# Nanobody edits against a DUF4015 domain-containing protein

The target is a DUF4015 domain-containing protein from a marine sediment metagenome.

Target sequence, possibly a single domain: MNSPDWYSPDSIDYSSSQIIWLMPHLQDIKTGFWPPRHSEVGYSGSSKGRVINKEAKFTKPCIVAAELEVKIEKQGLDGILLEYIYSNPQNYYENVQHVANALRVPTDEIFQRMRKTLERMTQ

Starting nanobody, numbered sequentially and not by an antibody scheme: QVQLVESGGGLVQAGGSLKVSCAASGRTVSDLLMAWFRQAPGKEREFVSGISFGGSTNYADSVKGRFTISRDNTKNTVSLQMDSLKPEDTAVYYCAADGLHPVPGTSASAYEYWGQGTQVTVSS

Folding the sequences together gives this model.
Amino acid sequence: MNSPDWYSPDSIDYSSSQIIWLMPHLQDIKTGFWPPRHSEVGYSGSSKGRVINKEAKFTKPCIVAAELEVKIEKQGLDGILLEYIYSNPQNYYENVQHVANALRVPTDEIFQRMRKTLERMTQ
Amino acid sequence: QVQLVESGGGLVQAGGSLKVSCAASGRTVSDLLMAWFRQAPGKEREFVSGISFGGSTNYADSVKGRFTISRDNTKNTVSLQMDSLKPEDTAVYYCAADGLHPVPGTSASAYEYWGQGTQVTVSS
Repeated sequence: MNSPDWYSPDSIDYSSSQIIWLMPHLQDIKTGFWPPRHSEVGYSGSSKGRVINKEAKFTKPCIVAAELEVKIEKQGLDGILLEYIYSNPQNYYENVQHVANALRVPTDEIFQRMRKTLERMTQ
Repeated sequence: QVQLVESGGGLVQAGGSLKVSCAASGRTVSDLLMAWFRQAPGKEREFVSGISFGGSTNYADSVKGRFTISRDNTKNTVSLQMDSLKPEDTAVYYCAADGLHPVPGTSASAYEYWGQGTQVTVSS
């Protein structure tokens, strides 16, 4: 069984993998909604009535979102590209190709640009 | 800097099973996209299987249903369980890694770090 990648709000220290994991969820996290622990069959499907959030649990996701947004804004255009590229893992390679075409560079150059951007964001 | 070391290769009869493992150092495997590639003599390196940060897996059609990729964060390893081996699976198997991609890429150019390879030989 492959364990899905999931992070609790308290475990976020903004490693590259955590930033990448957060990006598709950013809009939901901004409203205080943290992704459920797992999308395993059965477990994810039984989340009806799961709203057990206390006000304190709601606050931590918003703090994570705000901190991540500050990190993105500090990157300027590279932050915009990163948000676009990592918005949906299923479209990742298509998004990279689209950016490469728009900037008229090879995809390897986009990969290197994103590596540098993520490295700066983990500082 | 990431270093990858493969192990577990060897000689096995057709229909048999073998497990190859890749130990990573320098970074945790939970921060890396990991993949297996293989290269038979006279052929180009080809994608075998990959595992993402989130544990999503991908397999080449030629190995789907026979090979299983897995990750062990406590040992900092990624393994490839190879069942129902065929002579056509004979190759040097390479571990590859990257810290950028959320899903496994099938092109070798998508991966920054590579191991030295381990030989798998399937006798008929």

Every structure here is a prediction, and effects on binding are computed from the modelled interfaces, not measured.

Design 1. S109W replaces a serine in the nanobody's CDR3 that only grazes target D108. The design scores below the starting sequence, which remains the parent. The complex can no longer be modelled with confidence, so there are no new contacts to interpret, though a rigid indole may be a poor neighbour for that carboxylate.

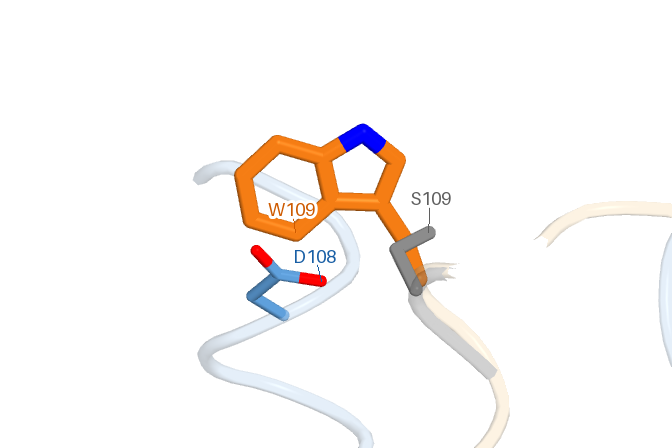
S109W beside target D108, with the old side chain in gray, the new one in orange and the target in blue. Throughout, dashed lines are the polar contacts of just the one model drawn; some don't hold up in repeat predictions, and the text doesn't count them.

Design 2. G99W adds a side chain to a CDR3 position that makes only glancing contact with target S16 and I20. The edit is computed to be favorable and enters the parent sequence. W99 lies against target S16, R115, L118 and E119, while in CDR2, G54 loses its backbone hydrogen bond to target D5 and T57 leaves target N2. The indole probably buries enough helical surface to outweigh those losses.

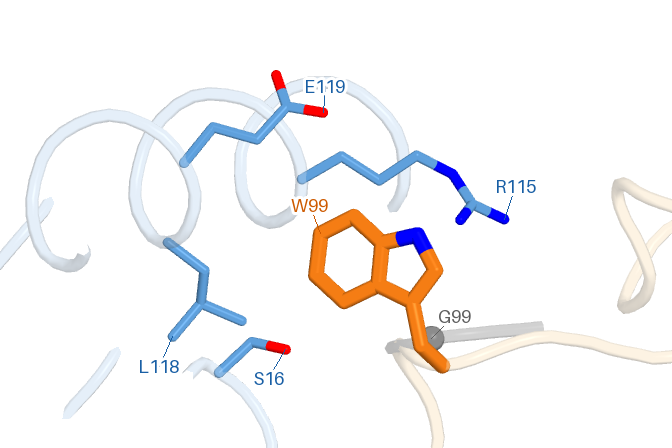
G99W with target S16, R115, L118 and E119.

Design 3. D98Q neutralizes the CDR3 aspartate that forms a salt bridge with target R115. This is expected to reduce affinity. Q98 finds no stable partner and the pose shifts: W99 comes off target S16 and L118, and L100 trades target F111 for I20. New contacts from binder T57 and I69 to target N2 apparently cannot make up for the lost charge pair and packing.

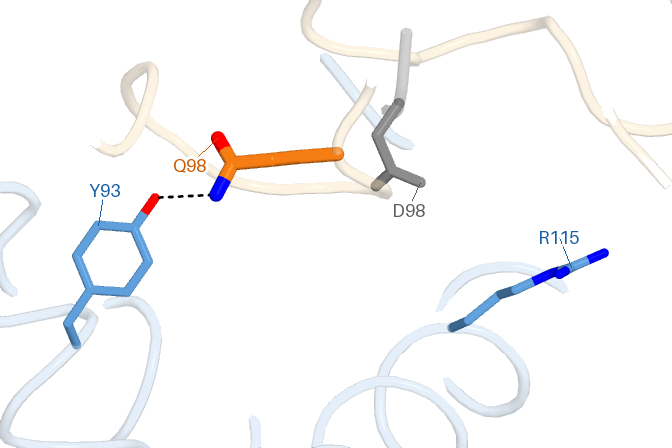
D98Q with target Y93 and R115.

Design 4. D98E keeps the charge that pairs with target R115 but moves it one methylene farther out. It scores below the parent sequence. The salt bridge disappears and the nanobody shifts, so that V103 and G105 release target Y93 while S52 and G54 hydrogen-bond to target D5. Charge alone seems insufficient, and the short reach of aspartate likely matters too.

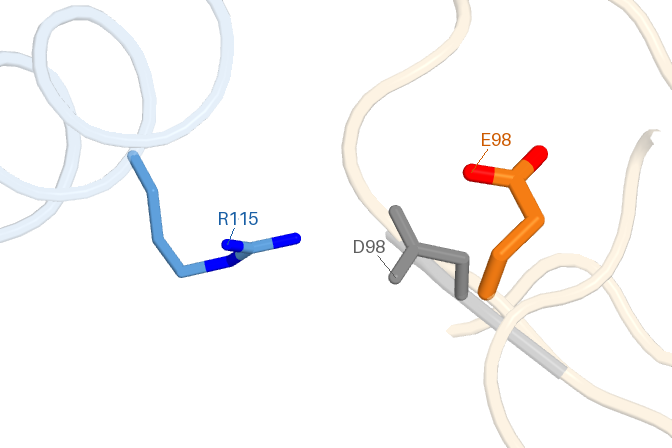
D98E with target R115.

Design 5. I51D puts an acid in place of a CDR2 isoleucine that has no consistent target contact. The design scores about level with the parent sequence, and I51 stays. D51 does not engage the target either, which presumably explains the indifference.

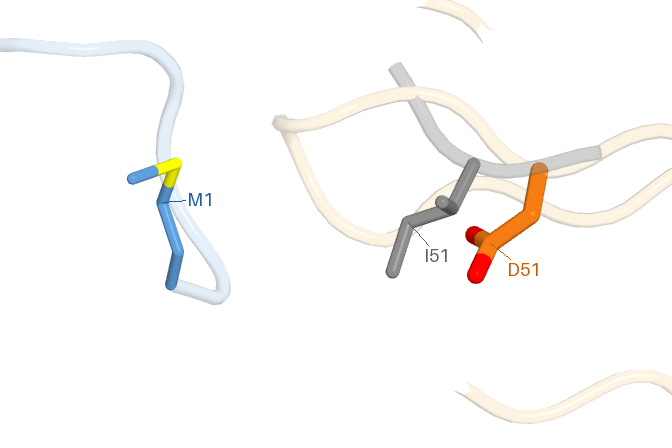
I51D with target M1.

Design 6. W99Y substitutes a smaller aromatic for the tryptophan resting on target S16, R115, L118 and E119. The edit is computed to be strongly unfavorable, and no reliable binding mode emerges. Since glycine and tyrosine both fall short, the site probably needs the breadth of the fused indole rings.

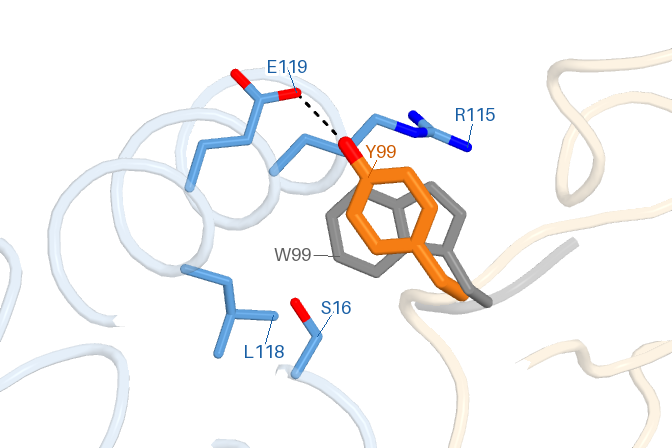
W99Y with target S16, R115, L118 and E119.

Design 7. P102Y changes the CDR3 proline nestled among target Y86, P89 and Y92. The result scores far below the parent sequence. The nanobody's placement becomes uncertain, perhaps because tyrosine crowds this spot or because the loop depends on proline's backbone constraint.

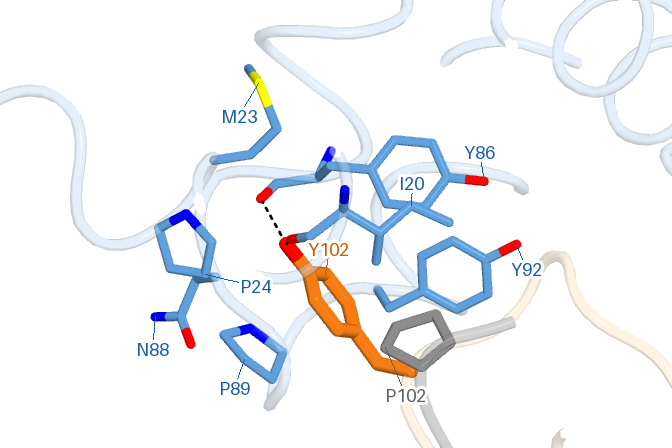
P102Y amid target residues including I20, Y86, P89 and Y92.

Design 8. S109R places a positive charge where serine lightly brushes target D108. Predicted affinity is essentially unchanged, and the edit is not kept. R109 does form a salt bridge with target D108, but the cost of desolvating and ordering a flexible arginine may cancel the gain.

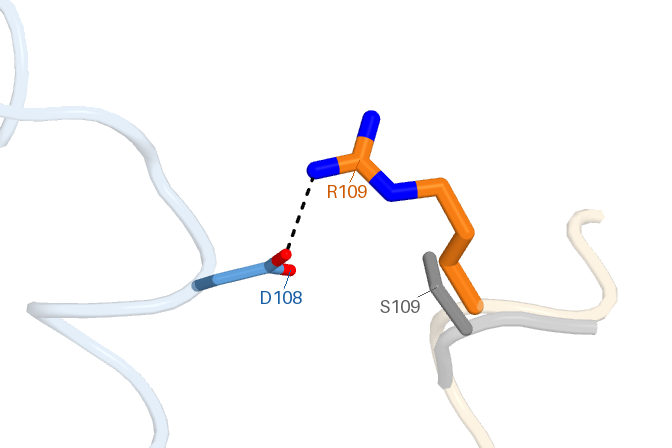
S109R with target D108.

Design 9. P102L puts an aliphatic side chain in place of the proline against target Y86, P89 and Y92. It is expected to reduce affinity sharply, and the model settles on no trustworthy pose. With leucine faring as poorly as tyrosine, proline's compact shape or rigidity looks more important than hydrophobicity alone.

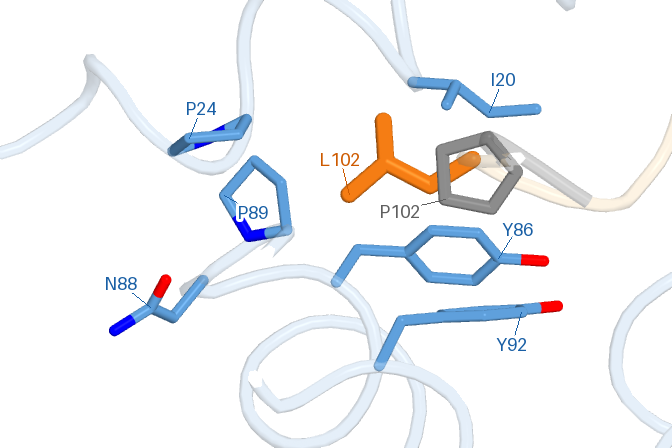
P102L amid target residues including I20, Y86, P89 and Y92.

Design 10. D31L replaces the CDR1 aspartate that hydrogen-bonds to target S17. The edit is computed to be unfavorable. L31 merely skims target Y7 and S17, and binder E112 loses its packing against target R115. Leucine's side chain cannot accept a hydrogen bond and seems to bury too little surface in exchange.

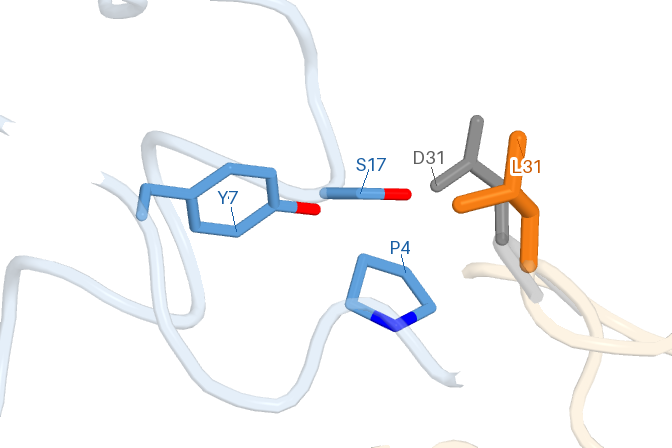
D31L with target P4, Y7 and S17.

Design 11. D98P exchanges the aspartate paired with target R115 for proline. This design scores far below the parent sequence and has no dependable predicted pose. Besides removing the charge, proline restricts the backbone, which could distort the stretch of CDR3 that presents W99 and L100.

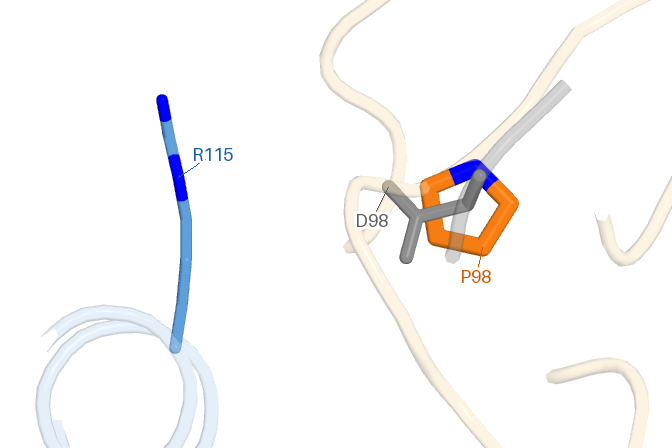
D98P with target R115.

Design 12. D98W offers target R115 an aromatic ring in place of its salt bridge to aspartate. The swap is expected to reduce affinity. W98 does lie against the arginine, but binder E112 stops packing there. Ring contact appears to be an inadequate substitute for a well-placed carboxylate.

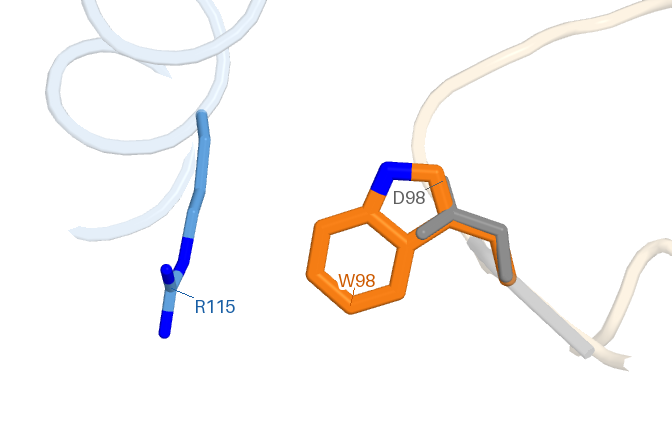
D98W with target R115.

Design 13. L100I moves the branch point of a CDR3 leucine that contacts target F111, M114 and R115 and hydrogen-bonds through its backbone to target Y86. The design scores above the parent sequence and replaces it. I100 keeps the hydrogen bond and the contacts with target F111 and R115, but touches L118 in place of M114. The β-branched shape may fit this helix face better or steady the loop, although the contacts alone do not settle why.

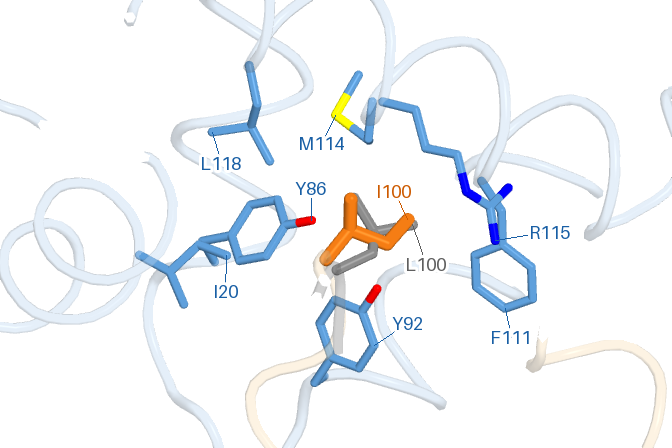
L100I with target residues including Y86, F111, M114, R115 and L118.

Design 14. H101M alters a CDR3 histidine that hydrogen-bonds to target Y92 and sits among target Y92, Y93 and F111. It is computed to be unfavorable. M101 still touches both tyrosines but loses the hydrogen bond and F111, while binder P102 and V103 lose packing with target Y86 and Y93, respectively. Binder G54 gains a backbone hydrogen bond to target D5, but the flat, polar imidazole probably does more by seating the loop in this aromatic patch.

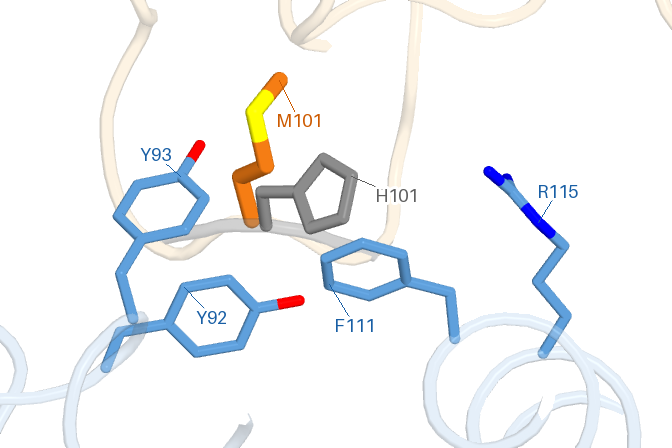
H101M with target Y92, Y93, F111 and R115.

Design 15. G55S adds a small polar side chain to a CDR2 glycine with no persistent target contact. The computed effect is neutral, so the parent sequence stands. S55 also lacks a steady partner, and its hydroxyl presumably contributes little.

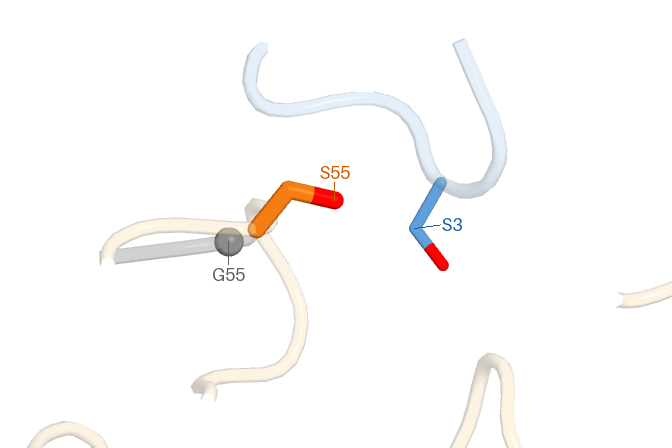
G55S with target S3.

Design 16. A110L enlarges a CDR3 alanine that only just reaches target Y93, F111 and R115. The edit is expected to enhance affinity and is carried forward. L110 packs against target Y93 and F111. Elsewhere, binder D31 gains packing with target S17 and binder I51 with target N2, while P102 loses target P89. The likeliest explanation is that leucine covers aromatic surface that alanine is too short to bury.

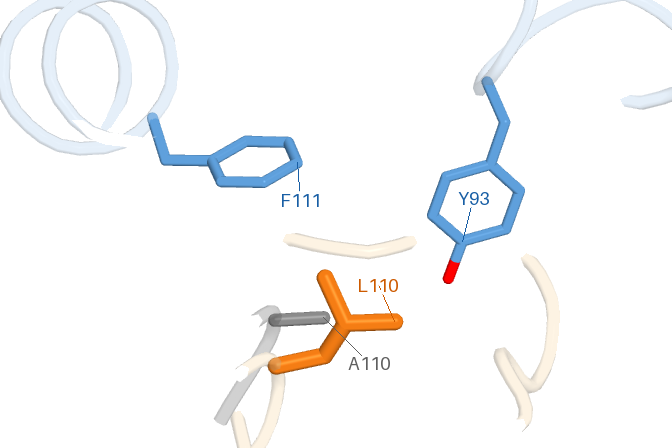
A110L with target Y93 and F111.

Design 17. G55S is now made in the parent sequence containing L110, where the glycine lightly touches target N2, S3, P4 and D5. It scores about the same as that parent and is not retained. S55 hydrogen-bonds to target S3, but I51 leaves target N2 and G54 loses a backbone hydrogen bond to target D5, which looks like an even trade.

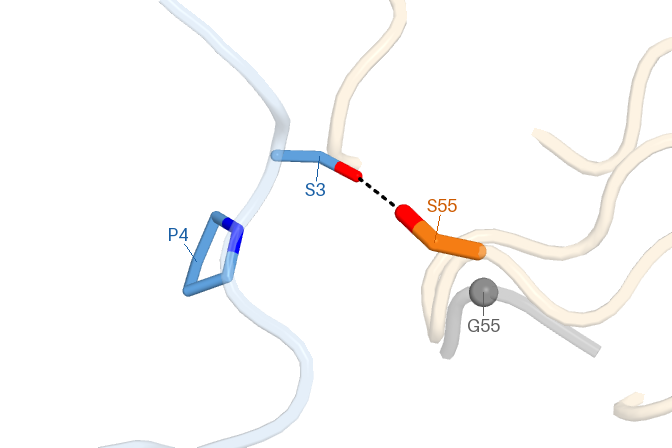
G55S with target S3 and P4.

The best design overall is G99W/L100I/A110L, which scores far above the starting nanobody and has a confidently predicted interface.

Final sequence: QVQLVESGGGLVQAGGSLKVSCAASGRTVSDLLMAWFRQAPGKEREFVSGISFGGSTNYADSVKGRFTISRDNTKNTVSLQMDSLKPEDTAVYYCAADWIHPVPGTSASLYEYWGQGTQVTVSS

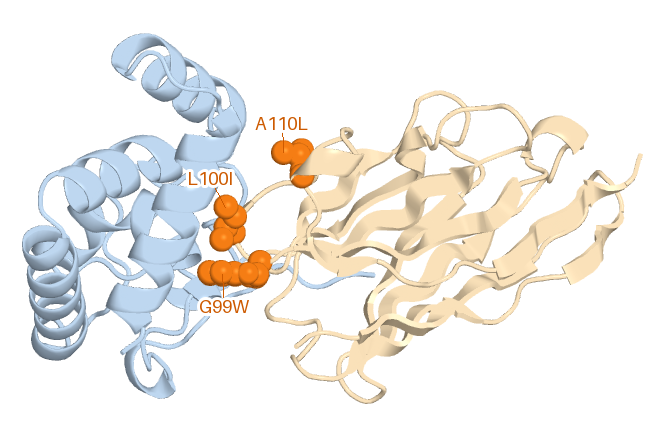
The final complex, with the target in pale blue, the nanobody in pale orange and the side chains that differ from the start as orange spheres.

The predictions favor a binder whose CDR3 covers the target's helical surface from F111 to E119 and the nearby tyrosines Y86, Y92 and Y93. On the binder, that means a broad tryptophan at 99, a β-branched isoleucine at 100, and a leucine at 110 to reach target Y93 and F111. Between these, the models prefer histidine at 101, for its combined packing and hydrogen bonding, and a compact proline at 102, with the backbones of V103 and G105 bonding to target Y93.

The favored polar contacts are specific. Target R115 forms salt bridges with binder D98 and E112, and at 98 aspartate scores above every replacement tried, even glutamate. Binder D31 hydrogen-bonds to target S17, where F53 also packs, alongside target I20. Contacts from CDR2 and framework I69 and R71 reach the target's N-terminal loop in the final model, but contacts with that loop come and go between designs, and the edits at binder 51 and 55 make no clear difference.

The predictions argue against replacing binder D98 or P102, shrinking W99, exchanging the hydrogen-bonding side chains at 31 and 101 for hydrophobic ones, or placing tryptophan at 109. An extra salt bridge or hydrogen bond does not by itself improve predicted affinity here. The computed gains come from fitting nonpolar CDR3 side chains to the target while that loop's polar anchors stay in place.